An antibody Fv modelled against a nitrate/nitrite response regulator

Target, the Micrococcales nitrate/nitrite response regulator protein (possibly a single domain): MRAVAGGDAVLAPRVARFVVAHVASSRVGEETVGARHALAQLTDRERDIAGLVAEGLSNADIAQRVYVSEATVKTHLGRVMTKLGLANRVQVALLVERAR

Starting Fv: VH: EVQLQESGPSLVKPSQTLSLTCSVTGDSITNRPWSWIRKFPGNKLEYMGYITGDGSTEYHPSLKSRISITRDTSKNQHYLQLSSVTTEDTATYYCANNSGKYWGEGTLVTVSA VL: DIVLTQSPATLSVTPGDSVSLSCRASQSDDVAIHWYQQKSHESPRLLIKYVRTLQSGIPSRFSGSGSGTDFTLSINSVETEDFGMYFCQQDDGDLYTFGGGTKLEIK

Backbone model:
């Protein structure tokens, strides 16, 4: 008998890894679908801004990339956060990555 | 691959409502915004409006009193209605995704008595 | 409302020529220009987003440039498949406006 977390039942390592991977895969799939549905609220411009945030670009870099003022980028990012119920740009980036 | 196809009557009488369907395959209409665009004789393009994946709409101000974009998610279709048409509404009507990457083939609608 | 003026209305060229198509905006702030091609009997095709970003699958002979009110689509060494209409489009985040188009035709 080999002790594992919980202590009283032991799975072969290969079987244990399969079970963990299956559970993690199922949760990732559900999170991905949920993230994609959340992004469905966004316009194409808002999706482009959110995508550039997820790439790690500053507001100034985004403004140069999309040919608008930095103030306009802040406005679009504000709309994104409001629509998605998110508090900051890090959360926007995480949601975009989850939707991948 | 995403495909879009417009359908509806090719002839509409003045003062009636123009009604078109966009059928989408290869993607769910709940995943992204979708647009209607028309091309007039003489090659002028006009953006008409969009519907988001959650059903919110925005319309070009010149059309706002006459246009409606709706959807049926169970059929994966979205719809254009343009009321009180005149001969100036004669155009080829396209549906597209909002980014402009995927377009339908377009359907010519003639408004004539 | 922003107005986009495209010039020339028609441009006649021989395959192999390099050409520039102009799009002038009526204002200079927040002018995110996109470029579309429409060949005869086809749907519009997005070529370039945000002035200069070439879209996937578009040949590298297409490029975009410009700033302020003046924007340009360039085609280096026109091929026979390039003839058709070209439209610029302004994107302000909510409303989209097309220019009047330039017809690129064989001389």
């Amino acid at each position: 008998m080999r002790a594992v977390a919980g202590g009283d039942a032991v799975l072969a390592p290969r079987v244990a890894r399969f079970v963990v991977a299956h559970v993690a895969s199922s949760r990732v799939g559900e999170e991905t679908v949920g993230a994609r549905h959340a992004l469905a609220q966004l316009t194409d411009r808002e999706r482009d801004i959110a995508g550039l945030v997820a790439e790690g670009l500053s507001n100034a870099d985004i403004a140069q990339r999309v040919y608008v003022s930095e103030a306009t980028v802040k406005t679009h990012l504000g709309r994104v956060m409001t629509k998605l119920g998110l508090a900051n740009r890090v959360q926007v980036a995480l949601l975009v990555e989850r939707a991948r | 691959e995403v495909q879009l196809q417009e359908s509806g009557p090719s002839l509409v009488k003045p003062s009636q409502t123009l009604s078109l369907t966009c059928s989408v395959t290869g993607d769910s209409i709940t995943n992204r915004p979708w647009s209607w665009i028309r091309k007039f004789p003489g090659n002028k393009l006009e953006y008409m409006g969009y519907i988001t994946g959650d059903g919110s709409t925005e319309y070009h101000p010149s059309l706002k009193s006459r246009i409606s974009i709706t959807r049926d998610t169970s059929k994966n279709q979205h719809y254009l209605q343009l009321s009180s048409v005149t001969t100036e509404d004669t155009a080829t009507y396209y549906c597209a995704n909002n980014s402009g990457k995927y377009w339908g083939e377009g359907t010519l609608v003639t408004v004539s008595a | 409302d922003i107005v986009l003026t495209q010039s020339p209305a028609t441009l006649s060229v021989t395959p192999g020529d390099s050409v520039s198509l102009s799009c002038r905006a009526s204002q200079s702030d927040d002018v995110a220009i996109h470029w579309y091609q429409q060949k005869s009997h086809e749907s519009p095709r997005l070529l370039i987003k945000y002035v200069r970003t070439l879209q996937s699958g578009i040949p590298s002979r297409f490029s975009g440039s410009g700033s302020g009110t003046d924007f340009t689509l360039s085609i280096n060494s026109v091929e026979t498949e390039d003839f058709g209409m070209y439209f610029c489009q302004q994107d302000d985040g909510d409303l989209y406006t097309f220019g009047g188009g330039t017809k690129l035709e064989i001389k």

The site was largely helical, with a charged patch of Asp44, Arg45, Arg47 and Asp48. VH approached the stretch from Ala40 to Arg47, while VL met the charged patch and the region from Val66 to Thr72. Antibody residues are labelled VH or VL and numbered sequentially along each chain; unlabelled residues are the target's. Every structure and binding outcome described here was predicted by computer rather than measured.

The first mutant combined VH p.Asp54Trp with VL p.Ala32Pro. The aspartate had rested against Gln41, and the alanine had grazed Arg45 and Val66 through Val68. Predicted affinity increased over the starting design, and this mutant became the current lead. The tryptophan spread across His37, Ala40 and Gln41 and hydrogen-bonded to the His37 backbone, while the proline met Arg45 and Tyr67. Both probably buried more surface, though their contributions could not be separated.

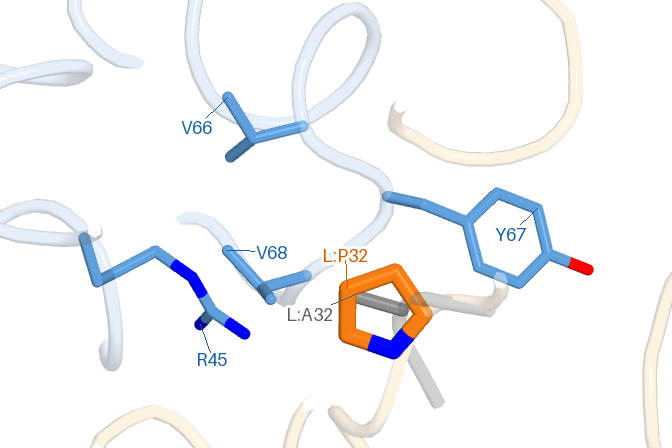
VL p.Ala32Pro near Arg45, Val66, Tyr67 and Val68, with the old side chain gray, the new one orange and target residues blue. Only one of the repeated predictions is pictured each time, with dashes for its possible hydrogen bonds; the discussion ignores those that don't recur across predictions.

VL p.Tyr50Arg was paired with VL p.Tyr96Ala. VL Tyr50 had lain against Arg45, Asp48 and Val66, hydrogen-bonding to Asp48, and VL Tyr96 had hydrogen-bonded to Asp44. The pair was predicted to be severely damaging, and no reliable binding arrangement emerged. Losing two aromatic rings and their hydroxyls may have left the charged patch poorly matched.

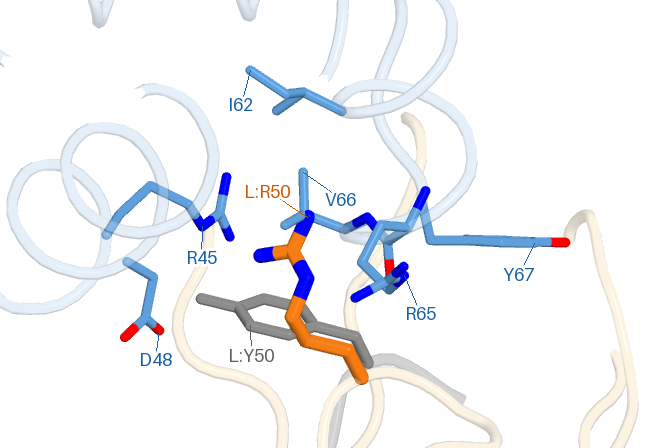
VL p.Tyr50Arg laid onto the earlier design's pose, near Arg45, Asp48, Arg65, Val66 and Tyr67.

VH p.Asn31Tyr and VL p.Lys49Thr replaced an asparagine whose backbone bonded to Arg47 and a lysine that formed a salt bridge with Asp48. They were predicted to be tolerated, without enough benefit to displace the current lead. The tyrosine kept the backbone bond and reached Arg36 and His37, whereas the threonine had no lasting contact. Gain and loss may have cancelled, or both may have been small.

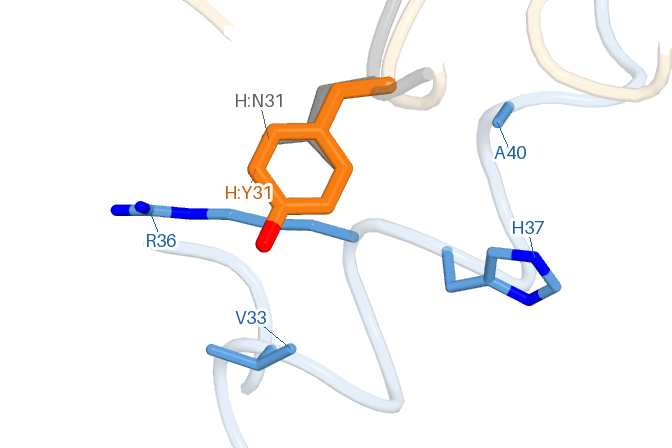
VH p.Asn31Tyr near Val33, Arg36, His37 and Ala40.

VL p.Lys49Thr was then combined with VL p.Tyr96Gln, changing the partners of Asp48 and Asp44. Predicted affinity was essentially unchanged. Neither new residue held the target, but VH Pro33 settled against Thr43 and Asp44. Both lost bonds appeared dispensable, which cast suspicion on the loss of VL Tyr50 in the earlier mutant.

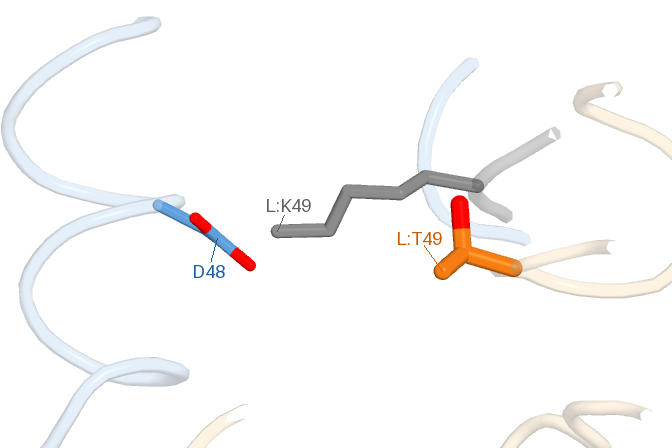
VL p.Lys49Thr near Asp48.

Another mutant carried VH p.Asn31Tyr, VL p.Arg52Ile and VL p.Gln55Leu. The asparagine had its backbone bond to Arg47, the arginine skimmed Gln64 and Tyr67, and the glutamine had no regular partner. The set was predicted to be tolerated, with no clear gain. The tyrosine touched Arg36, the isoleucine met Tyr67 and the leucine stayed unengaged, so the added contact was apparently worth little here.

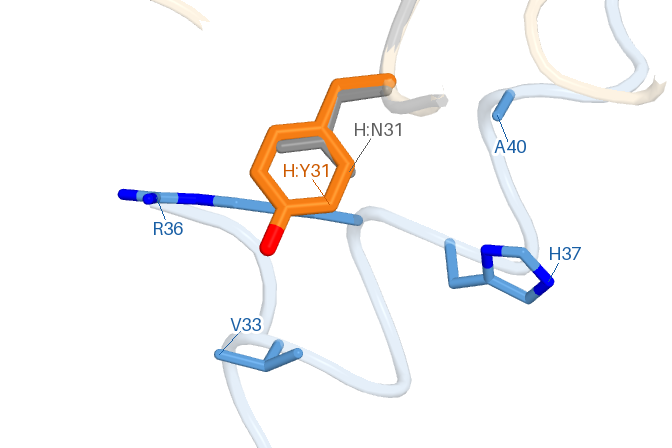
VH p.Asn31Tyr beside Val33, Arg36, His37 and Ala40.

VH p.Trp54Met and VL p.Lys49Ala altered the tryptophan covering His37, Ala40 and Gln41 and the lysine paired with Asp48. Predicted affinity decreased sharply. Methionine touched the same three residues but lost the bond to the His37 backbone, and alanine made no persistent contact. Because threonine had been tolerated in place of the lysine, loss of the rigid, hydrogen-bonding indole ring was the likelier cause.

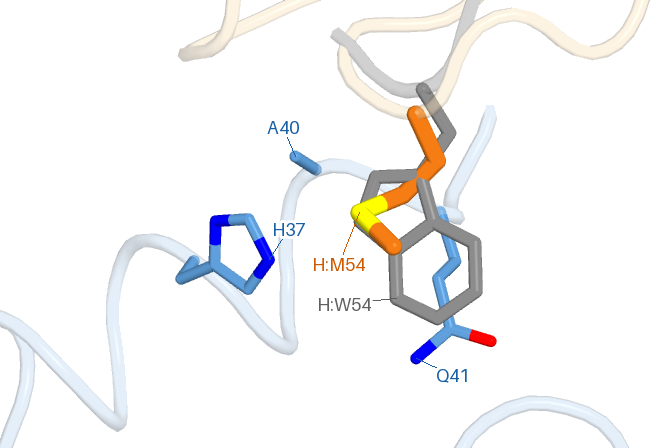
VH p.Trp54Met near His37, Ala40 and Gln41.

VH p.Thr30Phe and VH p.Asn98Tyr replaced a threonine at the fringe of His37 and Ala40 and an asparagine that lay against Asp44 and hydrogen-bonded to it. The combination was predicted to be highly damaging, and the complex could not be modelled with confidence. The larger rings may have lacked room, particularly beside Asp44.

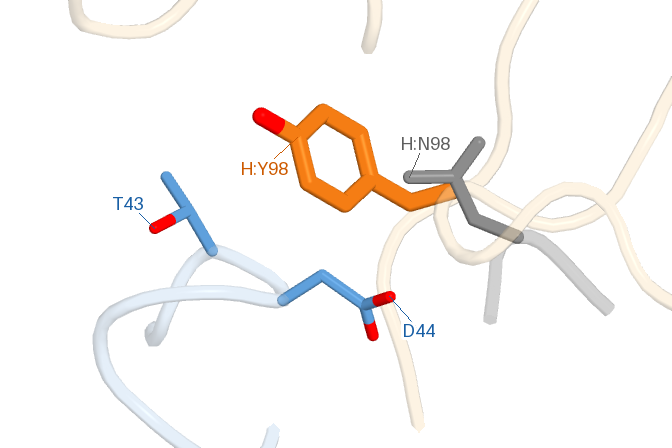
VH p.Asn98Tyr near Thr43 and Asp44.

VL p.Tyr50Ile, p.Val51Met and p.Thr53Glu changed three residues of CDR-L2. The tyrosine had contacted Arg45, Asp48 and Val66, the valine Tyr67, and the threonine, faintly, Arg65. Predicted affinity fell steeply, leaving no dependable model of the complex. Isoleucine could not supply the tyrosine's hydrogen bond to Asp48, although the other mutations may also have contributed.

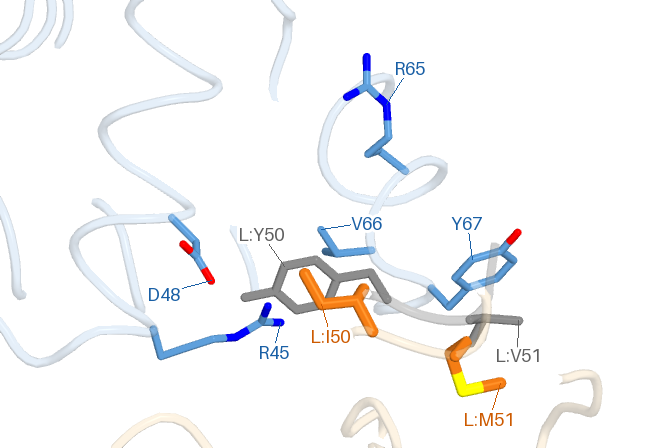
VL p.Tyr50Ile and p.Val51Met near Arg45, Asp48, Arg65, Val66 and Tyr67.

VH p.Asn31Tyr, at the backbone contact with Arg47, was next joined by VH p.Glu58Tyr and VL p.Gln55Leu, both at positions without a stable target partner. Predicted affinity stayed about level, and the current lead was retained. VH Tyr31 again reached Arg36 and His37, while the other two stayed unengaged. VH Asn98 lost its hydrogen bond to Asp44, perhaps offsetting any gain.

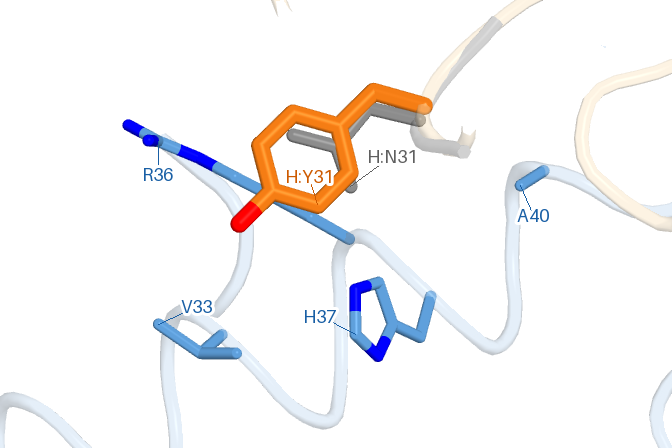
VH p.Asn31Tyr with Val33, Arg36, His37 and Ala40.

VL p.Arg52Ile and VL p.Tyr96Gln replaced the arginine skimming Gln64 and Tyr67 and the tyrosine bonded to Asp44. Together they were predicted to be advantageous, and both entered the current lead. Isoleucine offered a nonpolar surface suited to the Tyr67 ring, while glutamine made no steady contact. VH Pro33 and VH Tyr50 moved against Thr43, and VH Asn98 switched its bond to the Asp44 backbone. Each mutation had already appeared in a neutral mutant, so the benefit may have come from a joint resettling of the interface.

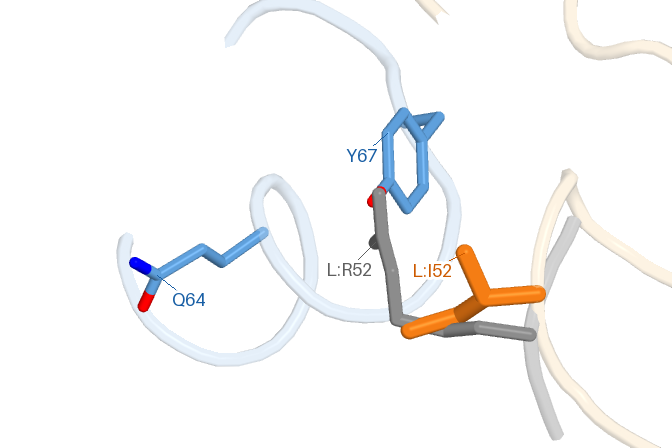
VL p.Arg52Ile near Gln64 and Tyr67.

On this background came VH p.Asn31Tyr, VH p.Glu58Tyr and VL p.Lys49Thr. The asparagine's backbone still bonded to Arg47, the glutamate had no partner, and the lysine now bridged both Asp44 and Asp48. Predicted affinity increased, and all three were carried forward. VH Tyr31 covered Arg36 and His37, VH Tyr58 remained unengaged, and VL Thr49 only brushed Arg45. VH Thr52 also gained a hydrogen bond to Gln41. Closer VH contact may have outweighed the lost salt bridges, but no single mutation could be credited.

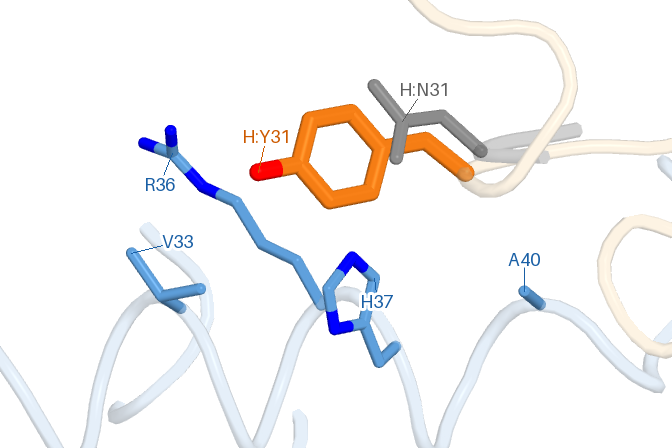
VH p.Asn31Tyr alongside Val33, Arg36, His37 and Ala40.

VL p.Pro32Leu and VL p.Ile52Lys changed the residues then resting on Val68 and Tyr67, respectively. They were predicted to be strongly damaging. Both replacements kept those partners, so their own contacts did not explain the result. VL Asp30, however, lost its contact with Val68 and its bond to the Ser69 backbone, suggesting that the bulkier leucine may have shifted CDR-L1.

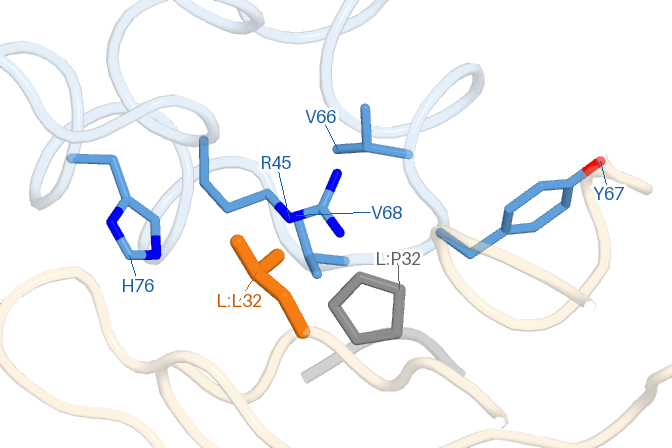
VL p.Pro32Leu near Arg45, Val66, Tyr67, Val68 and His76.

VL p.Tyr50Gln and VL p.Asp91Glu altered the tyrosine engaging Asp48 and Val66 and the aspartate salt-bridged to Arg45. A large decrease in predicted affinity followed, with no trustworthy placement of the Fv. Glutamine can hydrogen-bond but lacks a ring, and glutamate keeps the charge but is longer, so shape may have mattered as much as polarity.

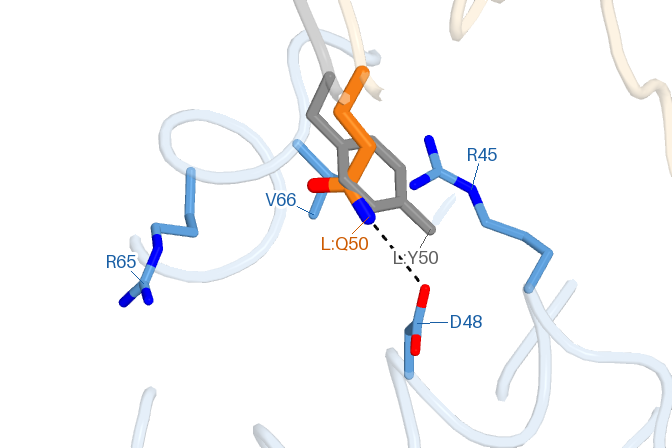
VL p.Tyr50Gln near Arg45, Asp48, Arg65 and Val66.

VH p.Thr30Glu was combined with VL p.His34Gln and VL p.Tyr50Met. The threonine had grazed His37 and Ala40, the histidine had leaned on Arg45, and the tyrosine had engaged Asp48 and Val66. This mutant was predicted to be very damaging. The glutamate stayed peripheral, the glutamine lost Arg45, and the methionine kept both neighbours but not the Asp48 hydrogen bond. Nonpolar contact alone seemed insufficient there, although VH Thr52 and VH Ser56 also lost their bonds to Gln41.

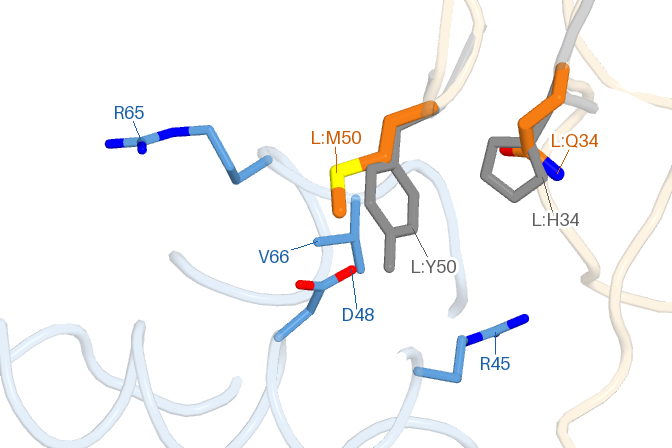
VL p.Tyr50Met and p.His34Gln near Arg45, Asp48, Arg65 and Val66.

VH p.Pro33Ala and VH p.Ser99Thr were introduced with VL p.Tyr50Ile. The proline had contacted Thr43 and Asp44, the serine had bonded to Asp44 through backbone and side chain, and the tyrosine had held Asp48 and Val66. Predicted affinity decreased greatly, and the binding arrangement was uncertain. Loss of the tyrosine was again a plausible cause, possibly compounded by a poorer fit around Asp44.

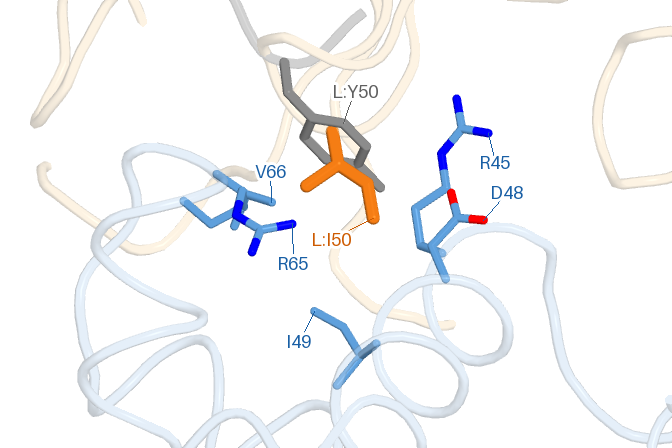
VL p.Tyr50Ile near Arg45, Asp48, Ile49, Arg65 and Val66.

VH p.Tyr31Asn, p.Pro33Ala and p.Asn98Asp changed the tyrosine lying on Arg36 and His37, the proline against Thr43 and Asp44, and the asparagine bonded to the Asp44 backbone. Predicted affinity decreased, so the current lead stood. The restored asparagine kept only the backbone bond to Arg47, and the alanine hardly reached the target. The aspartate kept its hydrogen bond but put a negative charge beside Asp44. Lost surface and repulsion probably both contributed.

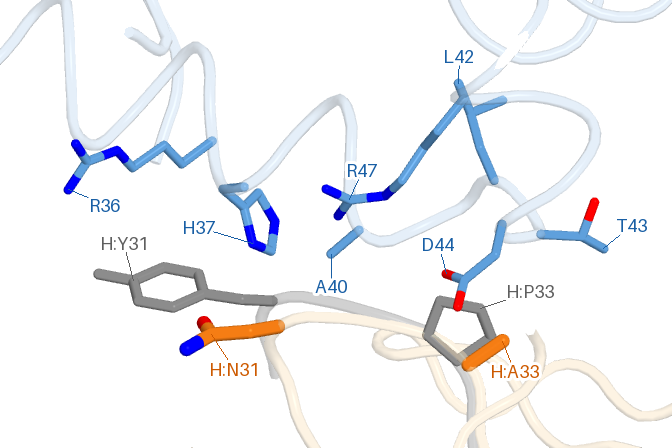
VH p.Tyr31Asn and p.Pro33Ala near Arg36, His37, Ala40, Thr43, Asp44 and Arg47.

The best design overall carried VH p.Asn31Tyr, p.Asp54Trp and p.Glu58Tyr with VL p.Ala32Pro, p.Lys49Thr, p.Arg52Ile and p.Tyr96Gln. Its interface was modelled with confidence, and its predicted affinity was far above that of the starting design.

Final Fv: VH: EVQLQESGPSLVKPSQTLSLTCSVTGDSITYRPWSWIRKFPGNKLEYMGYITGWGSTYYHPSLKSRISITRDTSKNQHYLQLSSVTTEDTATYYCANNSGKYWGEGTLVTVSA VL: DIVLTQSPATLSVTPGDSVSLSCRASQSDDVPIHWYQQKSHESPRLLITYVITLQSGIPSRFSGSGSGTDFTLSINSVETEDFGMYFCQQDDGDLQTFGGGTKLEIK

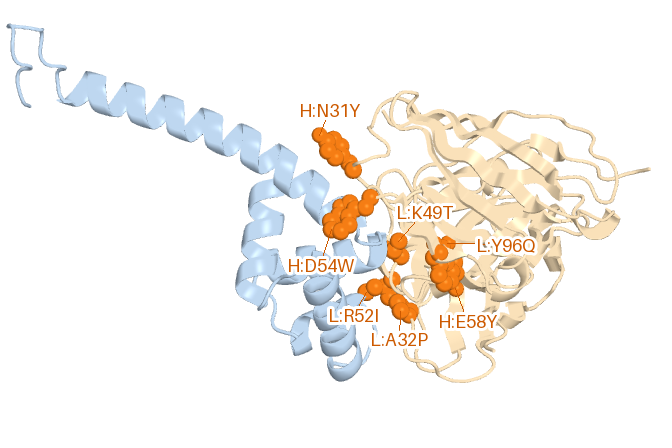
The final complex, with the target pale blue, the binder pale orange and side chains that differ from the start as orange spheres.

Although mutations were never tested singly, the predictions favored a consistent pattern. The helix from Arg36 to Gln41 suited broad aromatic side chains, with tryptophan at VH 54 and, less decisively, tyrosine at VH 31. Thr43 and Asp44 suited compact, uncharged partners in VH Pro33, Asn98 and Ser99. Arg45 was met by VL Asp91 and His34, and Asp48 and Val66 by the hydroxyl and ring of VL Tyr50. Tyr67 and Val68 suited the modest nonpolar side chains of VL Val51, Ile52 and Pro32, with VL Asp30 hydrogen-bonding to Ser69 and Thr72. The salt bridges of VL Lys49 and the hydrogen bond of VL Tyr96 were expendable. The predictions argued against bulk or negative charge at VH 98, flexible substitutes for VH Trp54 or VL Pro32, and above all replacement of VL Tyr50, which always accompanied a large loss of predicted affinity.